Side-chain replacements in a nanobody against a Stutzerimonas nitrititolerans amidohydrolase

Target amidohydrolase (possibly a single domain of the enzyme): METVNYDLVLADMYRIEGGLLCGSHAEIAIMDGEVEVDRIHRRGKLWESSYCIPYQGKPGLTAVLLSGKCQVRFGVAGAAHHG

Starting nanobody: QVQLQESGGGLVQAGESLRLSCAASGGTSSIYVMGWFRQAPGKEREFVASINLSSGSTYAMDFVKGRFTISRDNSKNTLYLQMNSLKPEDTAVYYCAASFFGVITVVEDDYDYWGQGTQVTVSS

The predicted pose of the binder on its target:
Amino acid sequence: METVNYDLVLADMYRIEGGLLCGSHAEIAIMDGEVEVDRIHRRGKLWESSYCIPYQGKPGLTAVLLSGKCQVRFGVAGAAHHG
Amino acid sequence: QVQLQESGGGLVQAGESLRLSCAASGGTSSIYVMGWFRQAPGKEREFVASINLSSGSTYAMDFVKGRFTISRDNSKNTLYLQMNSLKPEDTAVYYCAASFFGVITVVEDDYDYWGQGTQVTVSS
Repeated sequence: METVNYDLVLADMYRIEGGLLCGSHAEIAIMDGEVEVDRIHRRGKLWESSYCIPYQGKPGLTAVLLSGKCQVRFGVAGAAHHG
Repeated sequence: QVQLQESGGGLVQAGESLRLSCAASGGTSSIYVMGWFRQAPGKEREFVASINLSSGSTYAMDFVKGRFTISRDNSKNTLYLQMNSLKPEDTAVYYCAASFFGVITVVEDDYDYWGQGTQVTVSS
């Protein structure tokens, strides 16, 4: 097996503008060591909720949040995650 | 409650090296990401590099890639920034920052704790 299943979890994607709950975005780089191998963009409104995006790739990948207001977790599916 | 204290800044000539340290103390058990930002006079604070304390993975901006290395000493709750081949444009106050975020983030607002900063000055 040369691929691993990850969960990319996005939560609390929002901002408050003039007292109104508005959506936000997340721009996420998927990294293999120091090399960016993919970039994921999502926009939406997640208030006190989360959204899981399945992601398949080689072992050892990590994620970096590059822009947006969003909580992010990224890890091997079915494994314990920190954070 | 988490406290961050930077050290190691100073005045050096271009081409020289410095190593910055950041000691973390207090309720550090929930910190997941630590990193460095810098602010030059008259400019906005910008992300330099961060490390995920669980995985050991790192991320650094292109303008320092190959010259700066971020690392940590888990036994001492200490973060380091090794700065080689320093240039006058690296002159700034360098801040240590820590975050509860589950992944590395370059977004300043995602960092929950900040040190007071240490001045790095690189003369030509």

The site centred on the target strand from Thr62 to Ser67. The nanobody's CDR3 lay along it, with Ile104 and Val106 forming backbone hydrogen bonds to target Leu65, while Phe101 and Val103 reached the strand carrying Gln71, Val72 and Arg73. Tyr59 in CDR2 covered target Met31, Val64 and Leu66.

All structures and binding outcomes here came from computational prediction, not from measurement. Numbering runs sequentially along each chain rather than following an antibody scheme. Every replacement was in the nanobody, and each variant was built on and compared with the current lead, initially the starting sequence.

1. Val106Tyr/Asp110Phe introduced aromatic rings into CDR3. Val106 had paired with the target's Leu65 backbone and leaned on Leu66, while Asp110 only grazed Leu65. Predicted binding was greatly reduced, and the variant could not be placed reliably on the target. The rings may have crowded the paired strands, though neither was tested alone.

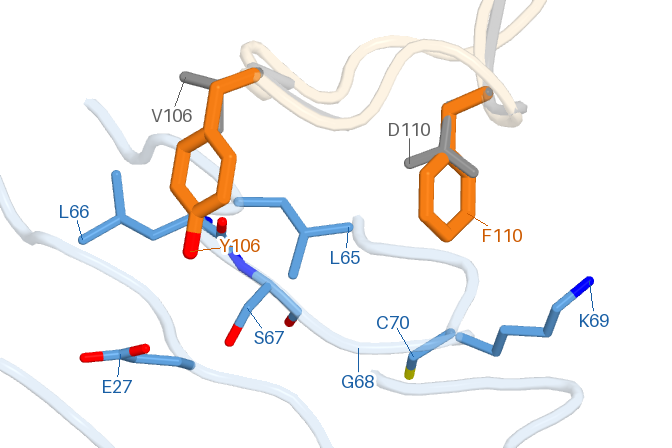
Val106Tyr/Asp110Phe overlaid on the earlier pose near target Leu65 to Cys70, with old side chains gray, new ones orange and target residues blue. Only one of the repeated predictions is pictured each time, with dashes for its possible hydrogen bonds; only those that persist from model to model count as bonds in the text.

2. Asp110Leu by itself swapped the acid at the edge of target Leu65 for a hydrophobic side chain of similar size. It ranked far worse, with no dependable binding mode. So faint an original contact did not explain the drop.

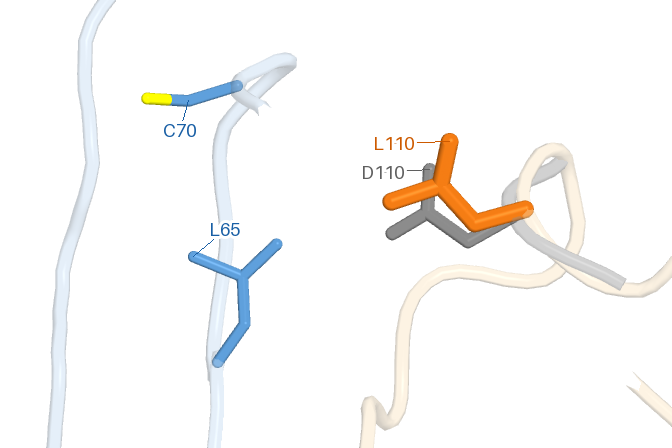
Asp110Leu beside target Leu65 and Cys70.

3. Tyr59Ile/Phe100Tyr/Asp109Arg/Asp110Pro altered the ring covering target Met31, Val64 and Leu66, plus CDR3 residues that brushed Gly83, Lys69 and Leu65, respectively. The modelled interaction got much weaker and its geometry became uncertain. Lost aromatic coverage, a positive charge near Lys69 and a proline-constrained loop were all plausible causes.

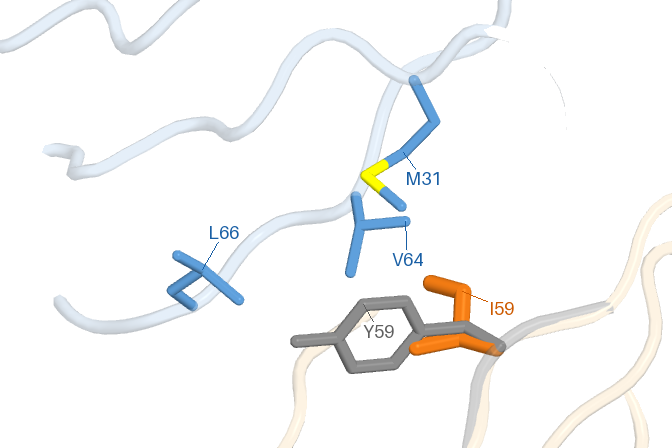
Tyr59Ile superimposed on the earlier pose, with target Met31, Val64 and Leu66.

4. Ile104Val trimmed a methyl group from a residue that lay against target Val64 and hydrogen-bonded to the Leu65 backbone. The variant scored far below the current lead and had no trustworthy pose. Valine can make the same backbone bond, so the extra hydrophobic reach of isoleucine probably mattered.

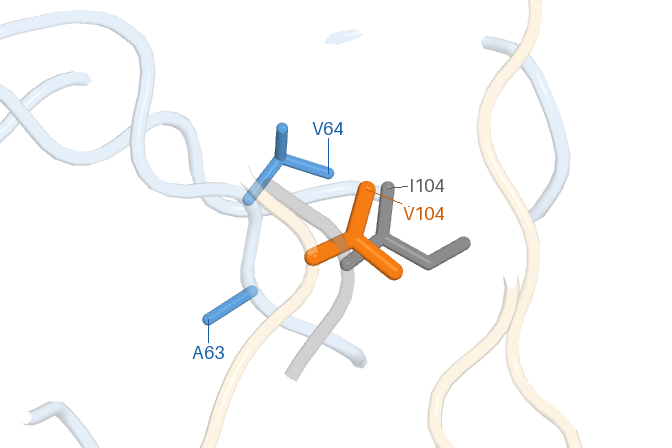
Ile104Val next to target Ala63 and Val64.

5. Tyr32Ser/Thr105Leu changed a CDR1 ring resting on target His82 and a CDR3 threonine resting on Leu65. Predicted binding fell sharply, leaving no clear arrangement of the complex. Threonine's branching near the backbone favors an extended strand, which leucine may have supported less well, but the lost ring could also have contributed.

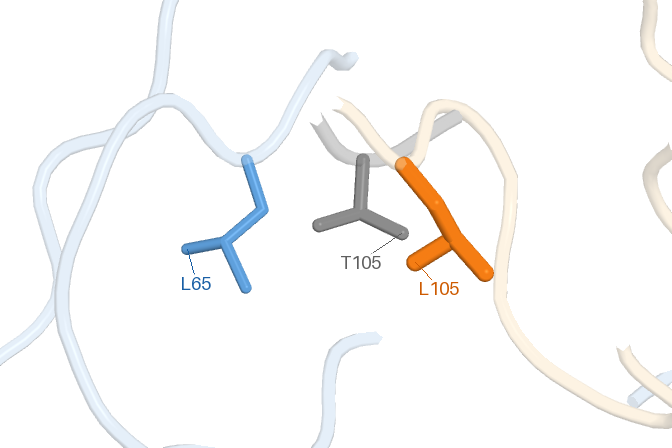
Thr105Leu laid onto the earlier pose beside target Leu65.

6. Ser54Asp/Phe101Tyr/Thr105Leu/Asp110Asn came next. Phe101 had contacted target Leu65 and Gln71, and Thr105 had contacted Leu65; Ser54 and Asp110 merely skimmed His82 and Leu65, respectively. This set ranked worse, and its placement was unreliable. It shared Thr105Leu with the previous variant, which cast suspicion on that replacement without isolating it.

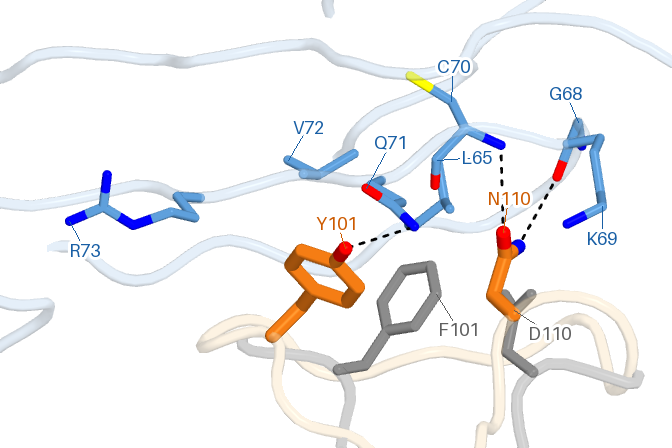
Phe101Tyr and Asp110Asn with target Leu65 and Gly68 to Arg73.

7. Thr105Pro replaced the threonine against target Leu65, between the CDR3 residues that paired with its backbone. The replacement was expected to reduce affinity severely, and no convincing complex emerged. Proline restricts backbone angles and lacks an amide hydrogen, so it probably distorted this extended stretch.

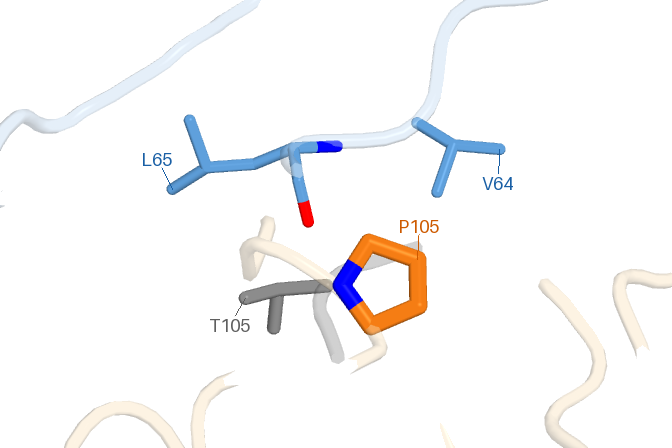
Thr105Pro overlaid on the earlier pose, with target Val64 and Leu65.

8. Ser54Asp/Ser57Arg/Val103Pro/Ile104Phe altered CDR2 serines marginally in touch with target His82 and Thr62, along with the middle of CDR3. There, Val103 had nestled against Ala63, Val72 and Arg73, and Ile104 had met Val64 and Leu65. The variant scored far lower, without a credible pose. A proline followed by a bulky ring could have disrupted strand pairing, although the new charges were not ruled out.

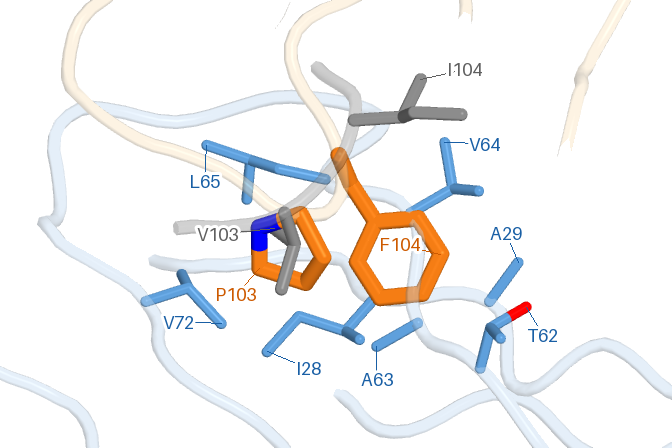
Val103Pro and Ile104Phe superimposed on the earlier pose near target Thr62 to Leu65 and Val72.

9. Val103Ala/Val106Phe shrank the valine against target Ala63, Val72 and Arg73 and enlarged the one against Leu66. The modelled interaction became much weaker, and the nanobody's position was unresolved. A gap at one position, crowding at the other, or both could have been responsible.

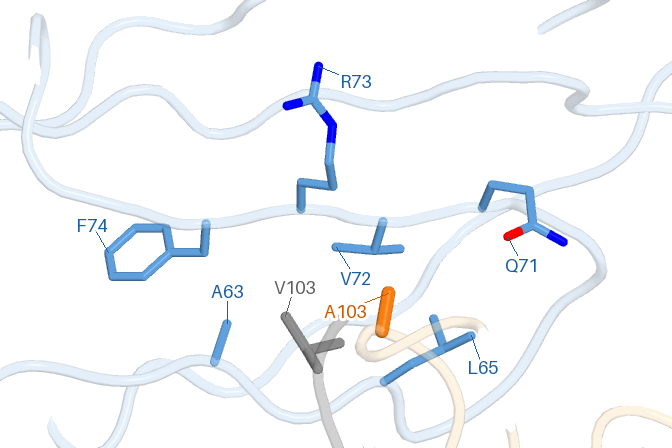
Val103Ala laid onto the earlier pose, with target Ala63, Leu65 and Gln71 to Phe74.

10. Phe101Val put a short, branched side chain in place of the ring touching target Leu65 and Gln71. It ranked far worse and gave no reliable complex. Valine presumably lacked the reach to engage this part of the target.

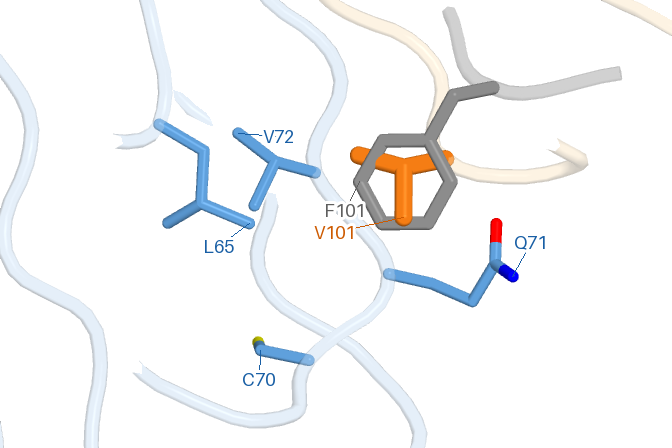
Phe101Val among target Leu65, Cys70, Gln71 and Val72.

11. Phe101Gln exchanged that same ring, against target Leu65 and Gln71, for a flexible amide. Predicted binding was greatly improved, and this became the current lead. Gln101 hydrogen-bonded to the backbone of target Cys70 and Val72, and both lay against and hydrogen-bonded to Gln71. Neighbouring Gly102 gained a backbone bond with Val72, while Tyr32 left target His82. The exposed backbone here apparently suited a polar partner better than a hydrophobic one.

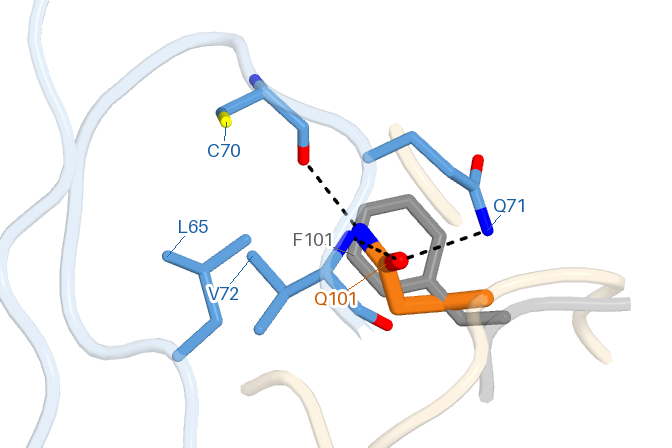
Phe101Gln among target Leu65, Cys70, Gln71 and Val72.

12. Tyr32Asn/Asp109Glu changed residues that had no persistent target contact in the current lead. The pair scored above it and was carried forward. Glu109 formed a salt bridge with target Arg15, whereas Asn32 stayed off the target. Nanobody Val107 gained contact with Leu65, and Gln101 lost its hydrogen bond to Gln71. Glutamate's extra methylene probably brought the charge within reach of Arg15, though the replacements were not tested separately.

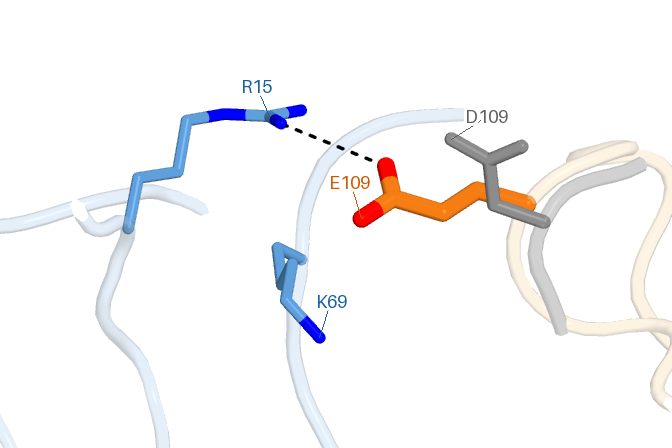
Asp109Glu with target Arg15 and Lys69.

13. Tyr59Phe/Val103His removed the hydroxyl from the ring on target Met31 and Val64, and put an imidazole where valine met Ala63, Val72 and Arg73. Predicted binding was much reduced, with no well-defined pose. Histidine may have been too large and polar for that spot, but a role for the hydroxyl remained possible.

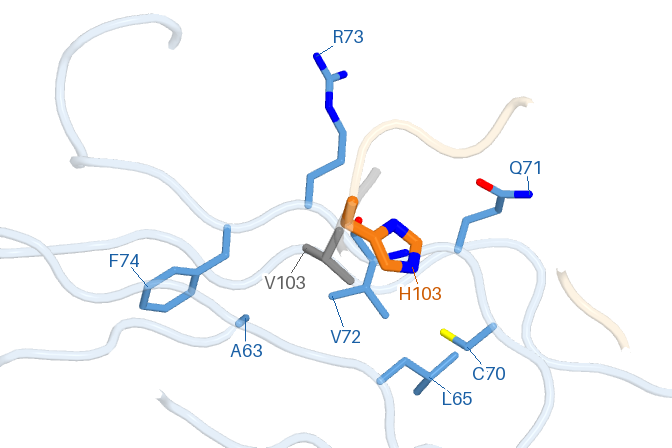
Val103His with target Ala63, Leu65 and Cys70 to Phe74.

14. Ser57Asn/Asp110Leu replaced residues in glancing contact with target Thr62 and Leu65, respectively. This variant ranked far below the current lead and could not be positioned with confidence. Those slight contacts offered no clear explanation.

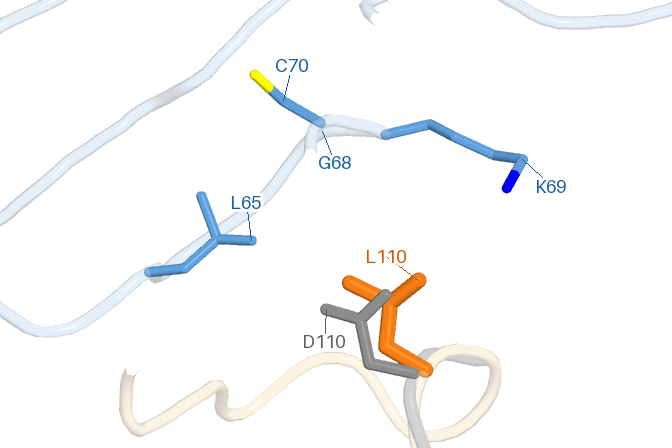
Asp110Leu overlaid on the earlier pose near target Leu65 and Gly68 to Cys70.

15. Tyr59Phe/Gln101Val/Ile104Tyr/Val107Tyr spanned the interface. Tyr59 had covered target Met31 and Val64, Gln101 had bonded to the Cys70 and Val72 backbone, Ile104 had met Val64 and Leu65, and Val107 had touched Leu65 and Ser67. The set was expected to reduce affinity greatly, and its binding mode was uncertain. Valine cannot form side-chain hydrogen bonds as glutamine does, and the new tyrosines may have added crowding.

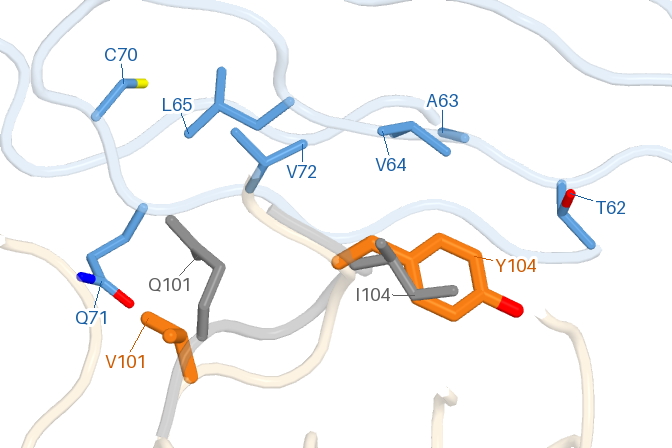
Gln101Val and Ile104Tyr superimposed on the earlier pose, with target Thr62 to Leu65 and Cys70 to Val72.

16. Val103Ala/Val107Asp changed the valine against target Ala63, Val72 and Arg73 and the one against Leu65 and Ser67. The modelled interaction got far weaker. Ala103 still touched Val72 and formed a backbone bond with it, but no longer reached Ala63 or Arg73. Asp107 made no lasting contact, while nanobody Ser57 settled against Thr62. The new contacts apparently could not offset the lost hydrophobic packing.

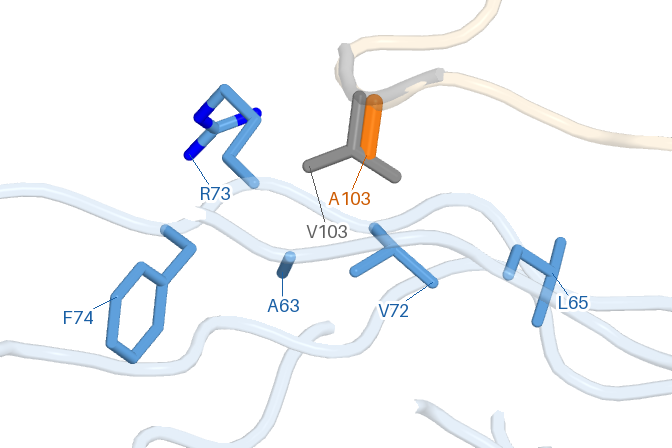
Val103Ala with target Ala63, Leu65 and Val72 to Phe74.

17. Asp110Leu was tried alone again, now with Asn32, Gln101 and Glu109 present and the aspartate still just skirting target Leu65. It scored far below the current lead, with no reliable pose. Again, the contacts did not show why.

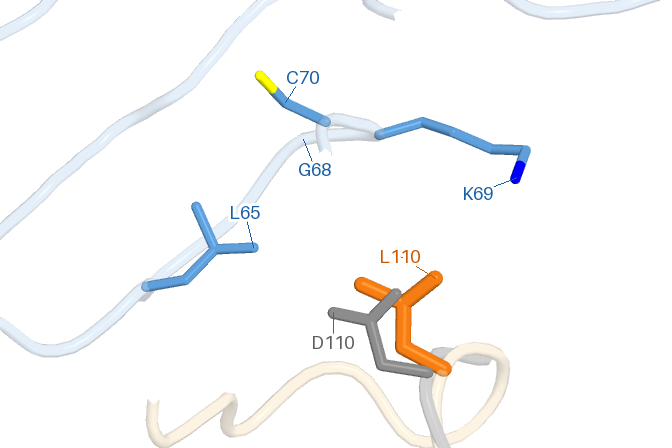
Asp110Leu laid onto the earlier pose beside target Leu65 and Gly68 to Cys70.

18. Ser55Gly/Ser57Asn/Glu108Ala/Asp110Leu combined replacements in CDR2 and CDR3. Ser55 and Glu108 had made no consistent target contact, while Ser57 and Asp110 had grazed Thr62 and Leu65, respectively. Predicted binding was improved, making this the current lead. Asn57 rested on target Thr62 and Leu110 on Lys69. Nanobody Thr105 gained a hydrogen bond to the Leu65 backbone, and Val107 lost its Leu65 contact. Since Ser57Asn/Asp110Leu had ranked far worse on the same lead, Gly55, Ala108 or both evidently made the difference. Neither held a target contact, so they may have acted through loop shape or charge.

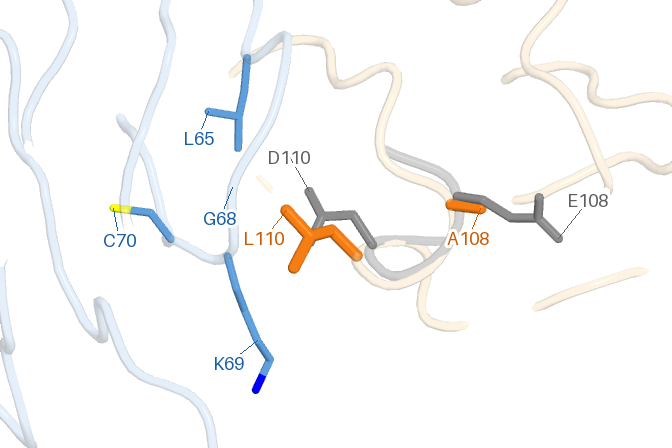
Asp110Leu and Glu108Ala near target Leu65 and Gly68 to Cys70.

19. Val103Gly removed the side chain lying against target Ala63, Val72 and Arg73. It ranked far worse. Gly103 made only a backbone bond with Val72, and Gln101 lost its bonds to Cys70 and Val72. Gly102 traded its Val72 bond for one to Gln71, while Val107 regained Leu65. Valine therefore seemed both to fill space and to hold the neighbouring hydrogen bonds in register.

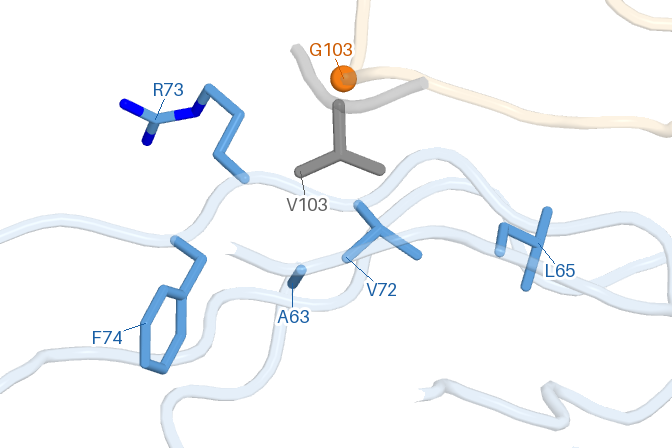
Val103Gly with target Ala63, Leu65 and Val72 to Phe74.

The best design was variant 18, which carried Tyr32Asn/Ser55Gly/Ser57Asn/Phe101Gln/Glu108Ala/Asp109Glu/Asp110Leu. It ranked far better than the starting nanobody, and its interface was predicted with confidence.

Final nanobody: QVQLQESGGGLVQAGESLRLSCAASGGTSSINVMGWFRQAPGKEREFVASINLSGGNTYAMDFVKGRFTISRDNSKNTLYLQMNSLKPEDTAVYYCAASFQGVITVVAELYDYWGQGTQVTVSS

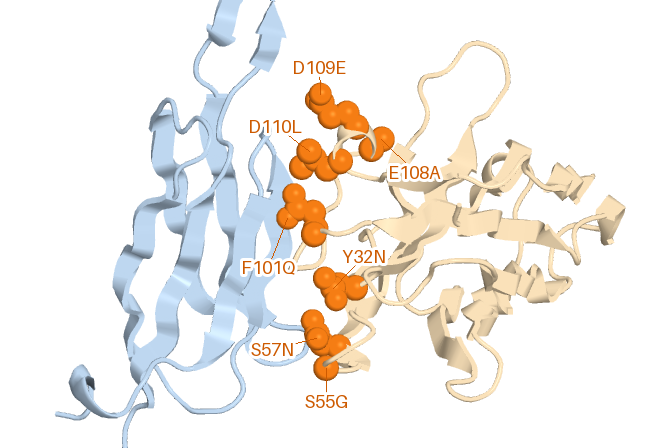
The whole final complex, with the target pale blue, the nanobody pale orange and side chains that differ from the start as orange spheres.

For this target, the predictions favored an extended CDR3 paired with the backbone of Leu65 and Val72. Nanobody position 101 was best served by glutamine, which could reach and hydrogen-bond to the target backbone at Cys70 and Val72. After Gly102, the preferred run was compact and branched: Val103 against target Ala63, Val72 and Arg73, Ile104 against Val64, Thr105 against Leu65, Val106 against Leu66 and Val107 against Ser67.

Around that core, the top-ranked design kept Tyr59 over target Met31, Val64 and Leu66, and used Glu109 to reach Arg15. Asn57 on Thr62 and Leu110 on Lys69 were favored only in the company of Gly55 and Ala108.

The predictions argued most directly against valine at 101, shrinking Val103 or Ile104, proline at 105, and Asp110Leu on its own. Large rings along positions 103 to 107 and an acid at 107 also looked best avoided, although those were only tested alongside other replacements.